# Side-chain requirements of a minibinder against a DUF4913 domain-containing protein

A helical phenylalanine was the most distinctive residue of the site on the target, a DUF4913 domain-containing protein. It lay near an aspartate and a pair of tryptophans, facing a minibinder of 63 residues.

Target sequence: MTAATGAREVPAEGAEFHFADVFAFVSEYLAPTIRRRLNGTSATWCPRWWEHPEAGARLAALWLAWEQLRLDPMLGMSTWWLHHADPHLRVLTDPDTGPFGACSPRGGHTAHPFDPLPVDPYEPGGTRA

Starting binder sequence: SKREEMESFLRAFSPQIALMKDPARLERYRERLKEKFRESMEDEVFDEEDEAAFDEIFEAMAQ

Predicted starting complex, target first:
């Protein structure tokens, strides 16, 4: 994909993102690139992914990994797919265990989020959650 | 509460908020996140007090 233009091993431009934010990354690159069976039963997706906190966090992390790895013209994108995209997408699209289990591409977003993980109280002085 | 919802939403993106040092990029990201949060509110009003709360939480994550 970016191999021919991957000569952006630019020492001075490391802070310049290709996509302005994770929303641009998903809408302009990720979603148009992924064409697979998402029937809502064997694999699923939510068109309002940002309303699921885990999905937001995972896709934002995936976007920044893409921004770093695209700079390696030989192995960057292969590494990105195998080590970052595949594991995150496996979790996100799993209708039984992933965050989109109440949603589907055809049915859209369901407003009934799953409960947060239970935790016991922690001692004061930690970082703000 | 609406503040708790703002905190939950912004928490998912806080590492990227903390990473952005360019003030213009940070401002554009704040506005994009605010837009997406407002979309999730459906028919609820997003007034001046909500705007102030959102900006306060965002600024705390940006430092």
């Amino acid at each position: 994909m970016t191999a021919a233009t991957g000569a952006r091993e630019v020492p001075a431009e490391g802070a310049e993102f290709h996509f302005a934010d994770v929303f641009a990354f998903v809408s302009e690159y990720l979603a148009p690139t992924i064409r697979r069976r998402l029937n809502g039963t064997s694999a699923t997706w939510c068109p309002r992914w940002w309303e699921h906190p885990e999905a937001g966090a995972r896709l934002a992390a995936l976007w920044l990994a893409w921004e770093q790895l695209r700079l390696d013209p030989m192995l960057g994108m292969s590494t990105w797919w195998l080590h970052h995209a595949d594991p995150h997408l496996r979790v996100l699209t799993d209708p039984d265990t992933g965050p989109f289990g109440a949603c589907s591409p055809r049915g859209g977003h369901t407003a009934h989020p799953f409960d947060p993980l239970p935790v016991d109280p922690y001692e004061p002085g930690g970082t703000r959650a | 509460s609406k503040r708790e919802e703002m905190e939950s939403f912004l928490r998912a993106f806080s590492p990227q908020i903390a990473l952005m040092k360019d003030p213009a990029r940070l401002e554009r990201y704040r506005e994009r996140l605010k837009e997406k949060f407002r979309e999730s509110m459906e028919d609820e009003v997003f007034d001046e007090e909500d705007e102030a709360a959102f900006d306060e939480i965002f600024e705390a994550m940006a430092q």

All structures and binding effects described here were computed rather than measured.

In the starting design, the binder's first helix placed Ala12 against target Pro53, Gly56 and Ala57, Phe13 in a hydrophobic patch that included target Phe23, and Gln16 against target Ala60, Trp63 and Leu64. Its second helix brought Arg32, Leu33 and Lys36 around target Phe23. Each trial altered the current lead, meaning the best design so far, and was judged against it. All replacements were in the binder.

## 1. E39Q

The E39Q replacement, in the second helix, left predicted target engagement comparable to that of the starting design. Glutamate and glutamine both allowed a backbone hydrogen bond to target Arg48, suggesting that the negative charge mattered little. Binder Arg25 gained a hydrogen bond to the backbone of target Ala15 without evident benefit, and the replacement was not kept.

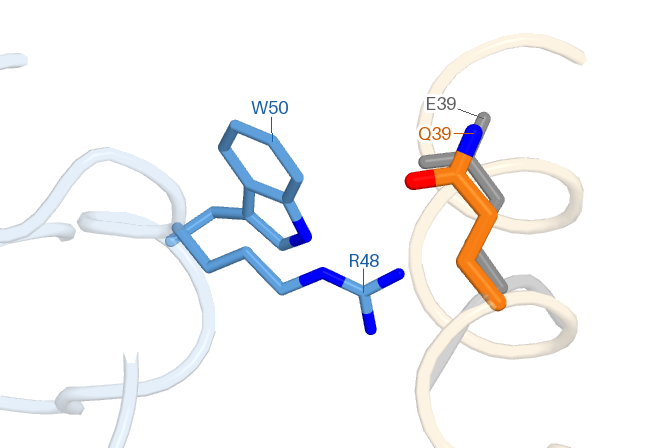
E39Q beside target Arg48 and Trp50, with the old side chain in gray, the new one in orange and target residues in blue. The close-ups each come from a single predicted structure, whose polar contacts are dashed; the discussion ignores those that don't recur across predictions.

## 2. K36L

The K36L variant was predicted to bind far less tightly than the current lead. Like lysine, leucine rested against target Phe23 and Trp50. Farther along the second helix, however, binder Glu39 lost its bond to target Arg48 and binder Ser40 parted from target Glu51, although binder Tyr29 reached target Phe23. A branched hydrocarbon apparently could not stand in for a long, charged side chain, and Lys36 stayed.

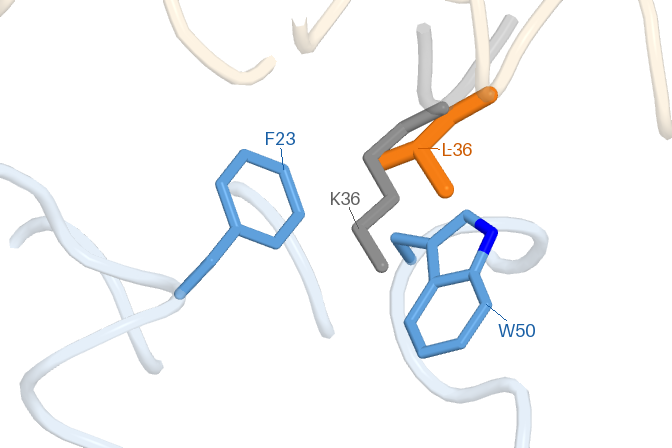
K36L beside target Phe23 and Trp50.

## 3. L33M and K36R

In modelled binding, the variant combining L33M and K36R underperformed the current lead. Both replacements preserved their partners, Met33 touching target Phe23 and Arg36 touching target Phe23 and Trp50, while binder Ala12 lost contact with target Gly56. This trial alone could not apportion the decline, and neither change was retained.

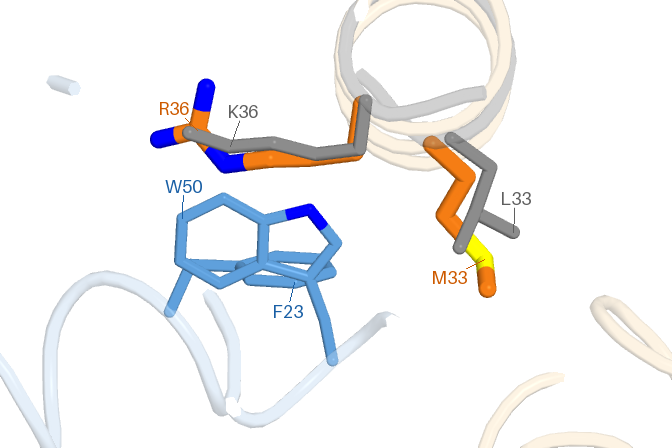
L33M and K36R with target Phe23 and Trp50.

## 4. M6I

The M6I variant was essentially no different from the current lead in computed binding. Neither methionine nor isoleucine made lasting contact with the target from this first-helix position, which probably explained the indifference. Met6 remained.

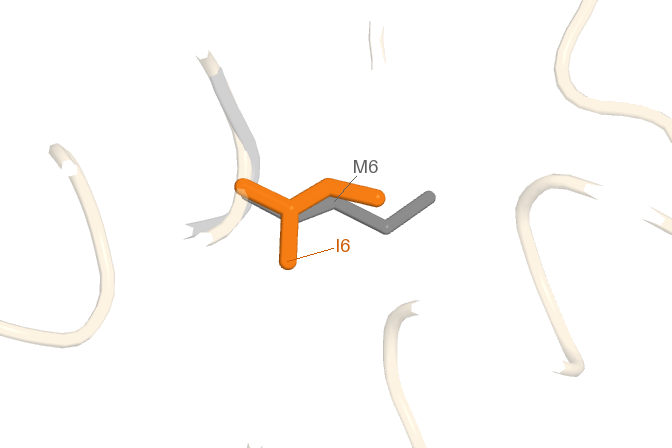
M6I, with no target residue near enough to be drawn.

## 5. K36R

With K36R alone, predicted binding went down, so this replacement could have accounted for the decline in trial 3. Arginine kept both the positive charge and the contacts with target Phe23 and Trp50, leaving no lost contact to explain the result. Its broad, flat guanidinium group may have fitted less well than the compact amine of lysine, which was retained.

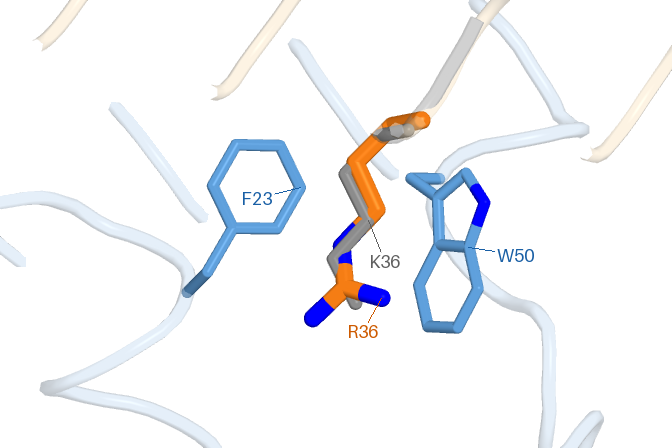
K36R next to target Phe23 and Trp50.

## 6. K36T

After K36T, modelled binding moved sharply downward from the current lead. Threonine still touched target Phe23 and Trp50, but binder Ser40 again separated from target Glu51. Both uncharged replacements had thus cost more than arginine. One inference was that this aromatic surface preferred a positive charge on a long, slender side chain, and the lead kept its lysine.

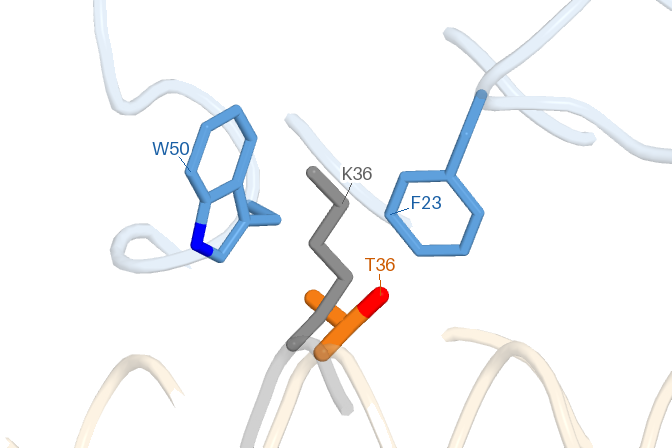
K36T with target Phe23 and Trp50.

## 7. A12N and L33F

Together, A12N and L33F greatly reduced predicted engagement and were discarded. Binder Ala12 had fitted against target Pro53, Gly56 and Ala57, whereas the larger, polar asparagine reached only the proline. Binder Phe33 maintained the contact with target Phe23. A helix face of glycine and alanine invites close approach and probably suited a small partner, although the added bulk at position 33 could also have contributed.

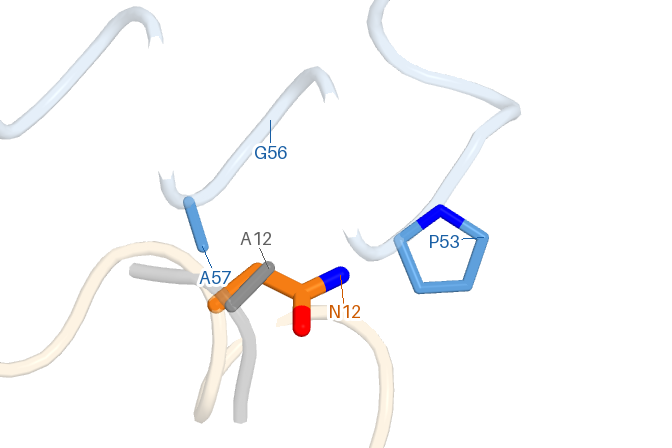
A12N near target Pro53, Gly56 and Ala57.

## 8. Y29L and R32S

The variant carrying Y29L and R32S was expected to bind much less tightly than the current lead. Both second-helix positions faced target Asp21. Leucine only grazed it where tyrosine had lain against it, and serine offered a hydrogen bond in place of arginine's salt bridge while still touching target Phe23. Either shortening could have been responsible, and the pair was dropped.

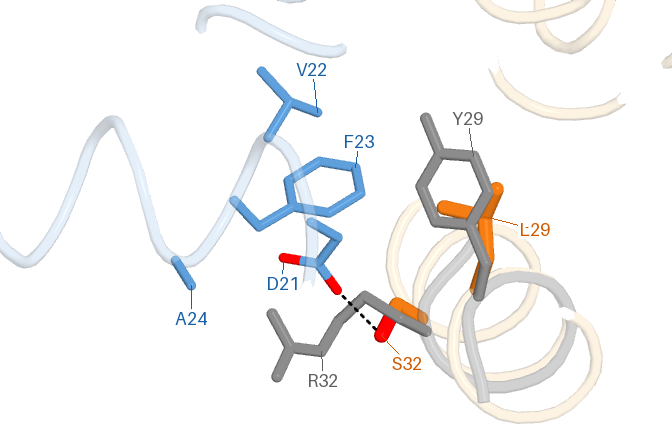
Y29L and R32S with target Asp21, Val22, Phe23 and Ala24.

## 9. R25D and S40I

The combination of R25D and S40I underperformed the current lead in the prediction and was not adopted. Binder Arg25 had lain against Phe17 in a target loop, but aspartate found no stable partner. Binder Ile40 kept target Glu51 and added target Trp50, while binder Ala12 lost target Gly56. Releasing the loop plausibly outweighed any benefit of the added packing, though the replacements were not separated.

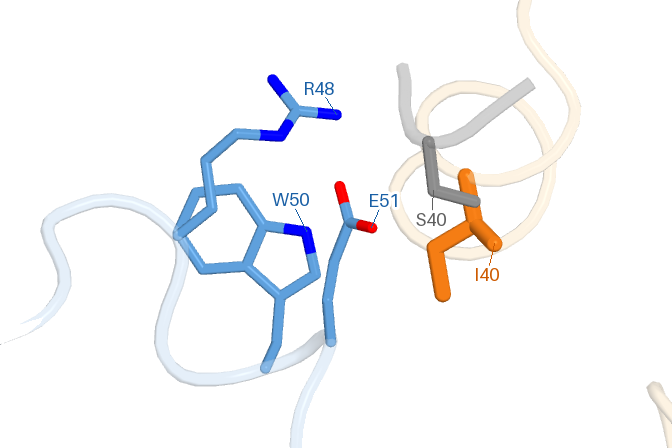
S40I beside target Arg48, Trp50 and Glu51.

## 10. L33K

The L33K variant was predicted to be a far weaker binder than the current lead. Leucine had supplied a hydrophobic contact with target Phe23. With lysine, the binder could not be placed reliably on the target, so no new contacts could be assigned. The cost of burying a charge was a possible cause, and Leu33 was kept.

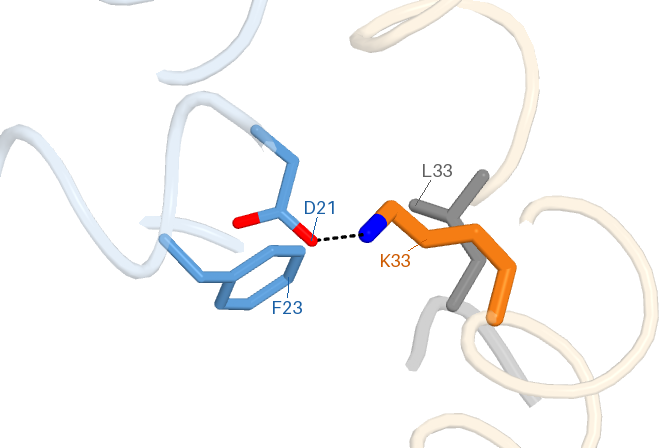
L33K with target Asp21 and Phe23.

## 11. Q16P and L19A

When Q16P and L19A were introduced into the first helix, predicted binding went up, and this variant became the current lead. Proline met the same target residues as glutamine, namely Ala60, Trp63 and Leu64, while position 19 continued merely to brush target Phe17 and Leu64. Binder Phe13 gained target Trp50, and binder Ala12 lost target Gly56. Although proline often disrupts helices, its nonpolar ring may have suited this hydrophobic patch better than an amide. This trial alone could credit neither replacement.

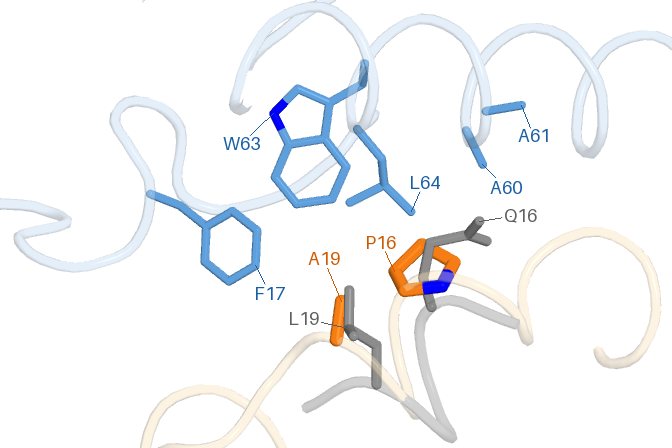
Q16P and L19A with target Phe17, Ala60, Ala61, Trp63 and Leu64.

## 12. F13Y

Computed binding moved steeply downward after F13Y. Binder Phe13 had nestled among target Val22, Phe23, Trp49, Trp50 and Gly56. Tyrosine lost the tryptophans, and neighbouring binder Ala12 lost target Pro53. The pocket apparently accommodated the added hydroxyl poorly, whether through its size or its polarity, so phenylalanine remained.

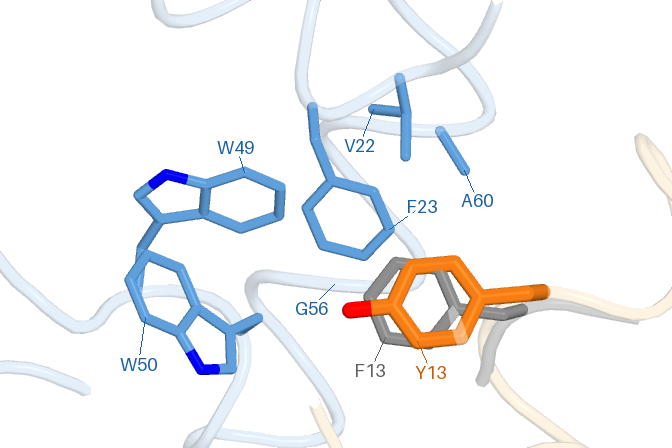
F13Y among target Val22, Phe23, Trp49, Trp50, Gly56 and Ala60.

## 13. R32L

The R32L replacement markedly reduced predicted engagement and was rejected. Leucine preserved the packing against target Phe23 but could not form the salt bridge to target Asp21. New contacts from binder Ala12 to target Gly56 and from binder Met20 to target Asp21 did not compensate. In agreement with trial 8, this pointed to the charge pair as an important contribution of Arg32.

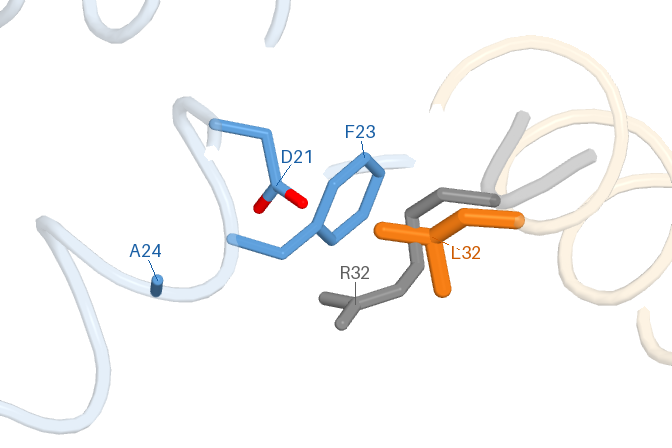
R32L near target Asp21, Phe23 and Ala24.

## 14. P16Q

The P16Q variant, which restored glutamine while retaining Ala19, was modelled to bind less tightly than the current lead. Position 16 still touched target Ala60, Trp63 and Leu64, but binder Phe13 exchanged target Trp49 and Trp50 for target Ala60. The reversal isolated a benefit of proline, which may have acted partly by seating Phe13. Pro16 was carried forward.

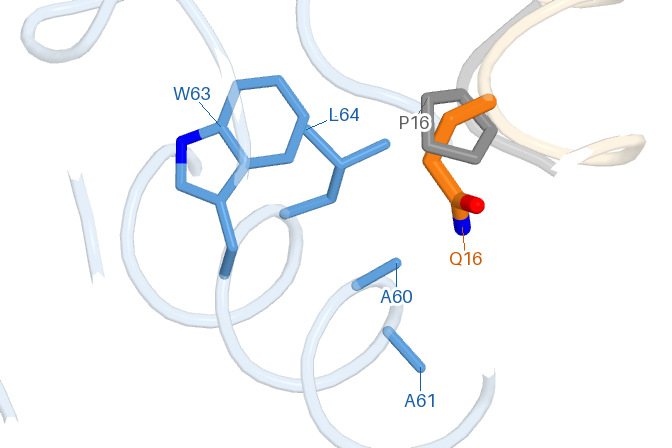
P16Q against target Ala60, Ala61, Trp63 and Leu64.

## 15. S40K

Predicted binding of the S40K variant paralleled that of the current lead. Lysine touched target Glu51, as serine had, but formed no salt bridge despite the opposite charges. Binder Ala19 settled more firmly against target Leu64 to no apparent effect, and Ser40 stayed.

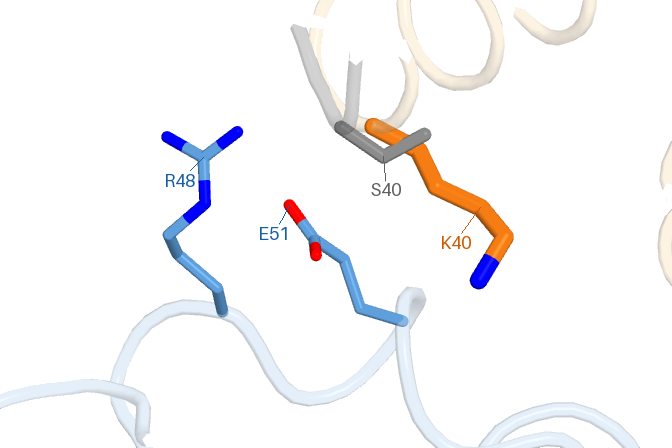
S40K beside target Arg48 and Glu51.

## 16. Y29F

The Y29F variant was a stronger predicted binder than the current lead and succeeded it. Tyrosine had rested against target Asp21, whereas phenylalanine also reached target Val22 and Phe23. Removing the hydroxyl presumably let the ring settle onto this nonpolar surface. Elsewhere, binder Ala12 regained target Gly56 and binder Met20 met target Asp21, while binder Phe13 lost target Trp50, a contact that therefore seemed dispensable.

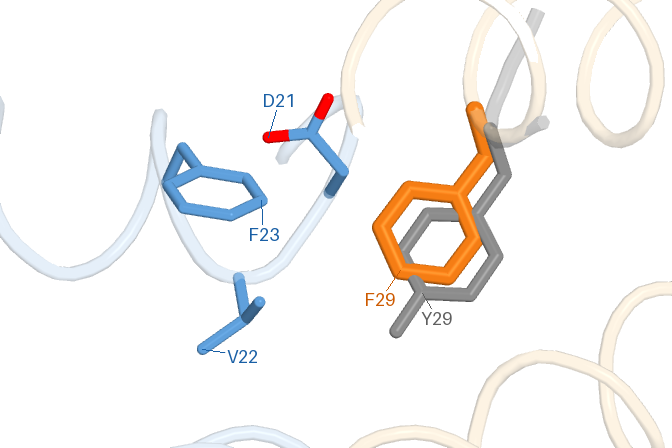
Y29F with target Asp21, Val22 and Phe23.

## 17. S14A and F29Y

With S14A and F29Y, computed binding went down, and neither was kept. Binder position 14 had no persistent target contact as serine or alanine. The restored tyrosine lost target Val22 and Phe23, binder Met20 left target Asp21, and binder Phe13 recovered target Trp50. Because this largely reversed trial 16, the hydroxyl was the likelier cause, although S14A was not tested alone.

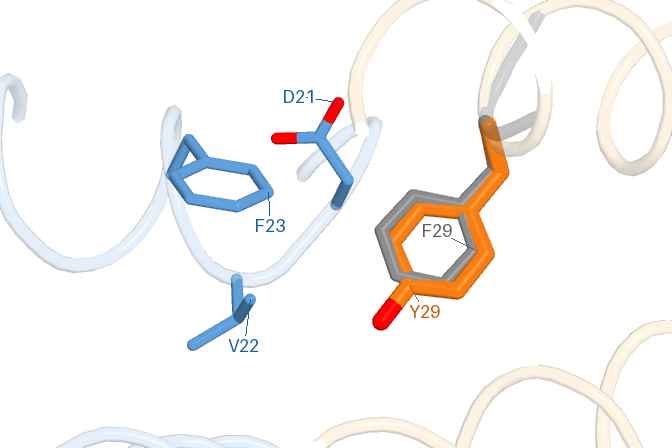
F29Y with target Asp21, Val22 and Phe23.

## 18. R25W and R32N

After R25W and R32N, modelled binding moved far below that of the current lead, which was retained. Binder Trp25 kept target Phe17 and added target Trp63, but of arginine's hydrogen bonds to the target backbone at Phe19 and Ala20, only the latter survived. Binder Asn32 traded the salt bridge with target Asp21 for a hydrogen bond and lost target Phe23. Binder Pro16 also lost target Ala60 and Trp63, perhaps crowded by the new indole, and binder Met20 left target Asp21. Given trial 13, removing Arg32 may have sufficed, so the share of R25W remained uncertain.

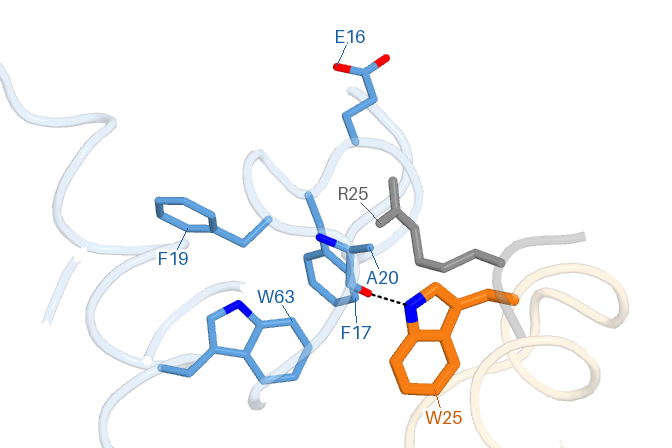
R25W among target Glu16, Phe17, Phe19, Ala20 and Trp63.

## The resulting design

The best design overall carried Q16P, L19A and Y29F. It was predicted to bind far better than the starting design, and its interface was modelled with confidence.

Final binder sequence: SKREEMESFLRAFSPPIAAMKDPARLERFRERLKEKFRESMEDEVFDEEDEAAFDEIFEAMAQ

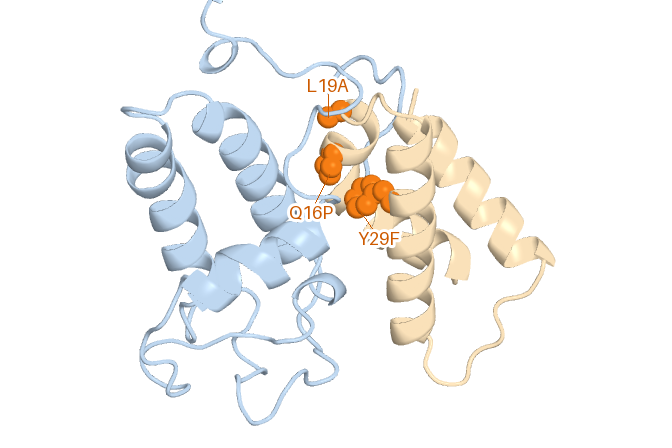
The final complex, with the target in pale blue, the binder in pale orange and the side chains changed from the start as orange spheres.

## What the predictions favored

On the binder's first helix, the predictions favored closely fitting nonpolar side chains: phenylalanine at position 13 against target Val22, Phe23 and Trp49, and proline at 16 against target Ala60, Trp63 and Leu64. A small residue at 12 also appeared preferable, on the evidence of a paired trial.

On the second helix, they favored surrounding target Phe23 with phenylalanine at 29, leucine at 33 and lysine at 36, while arginine at 32 paired with target Asp21. Arginine at 25 held the adjacent target loop, although it was never replaced alone. Binder positions 6, 39 and 40 tolerated the single replacements tried.

The predictions disfavored a hydroxyl on the ring at 13 or 29, lysine at 33, loss of the salt bridge at 32, and every replacement tried at 36, including the seemingly conservative arginine.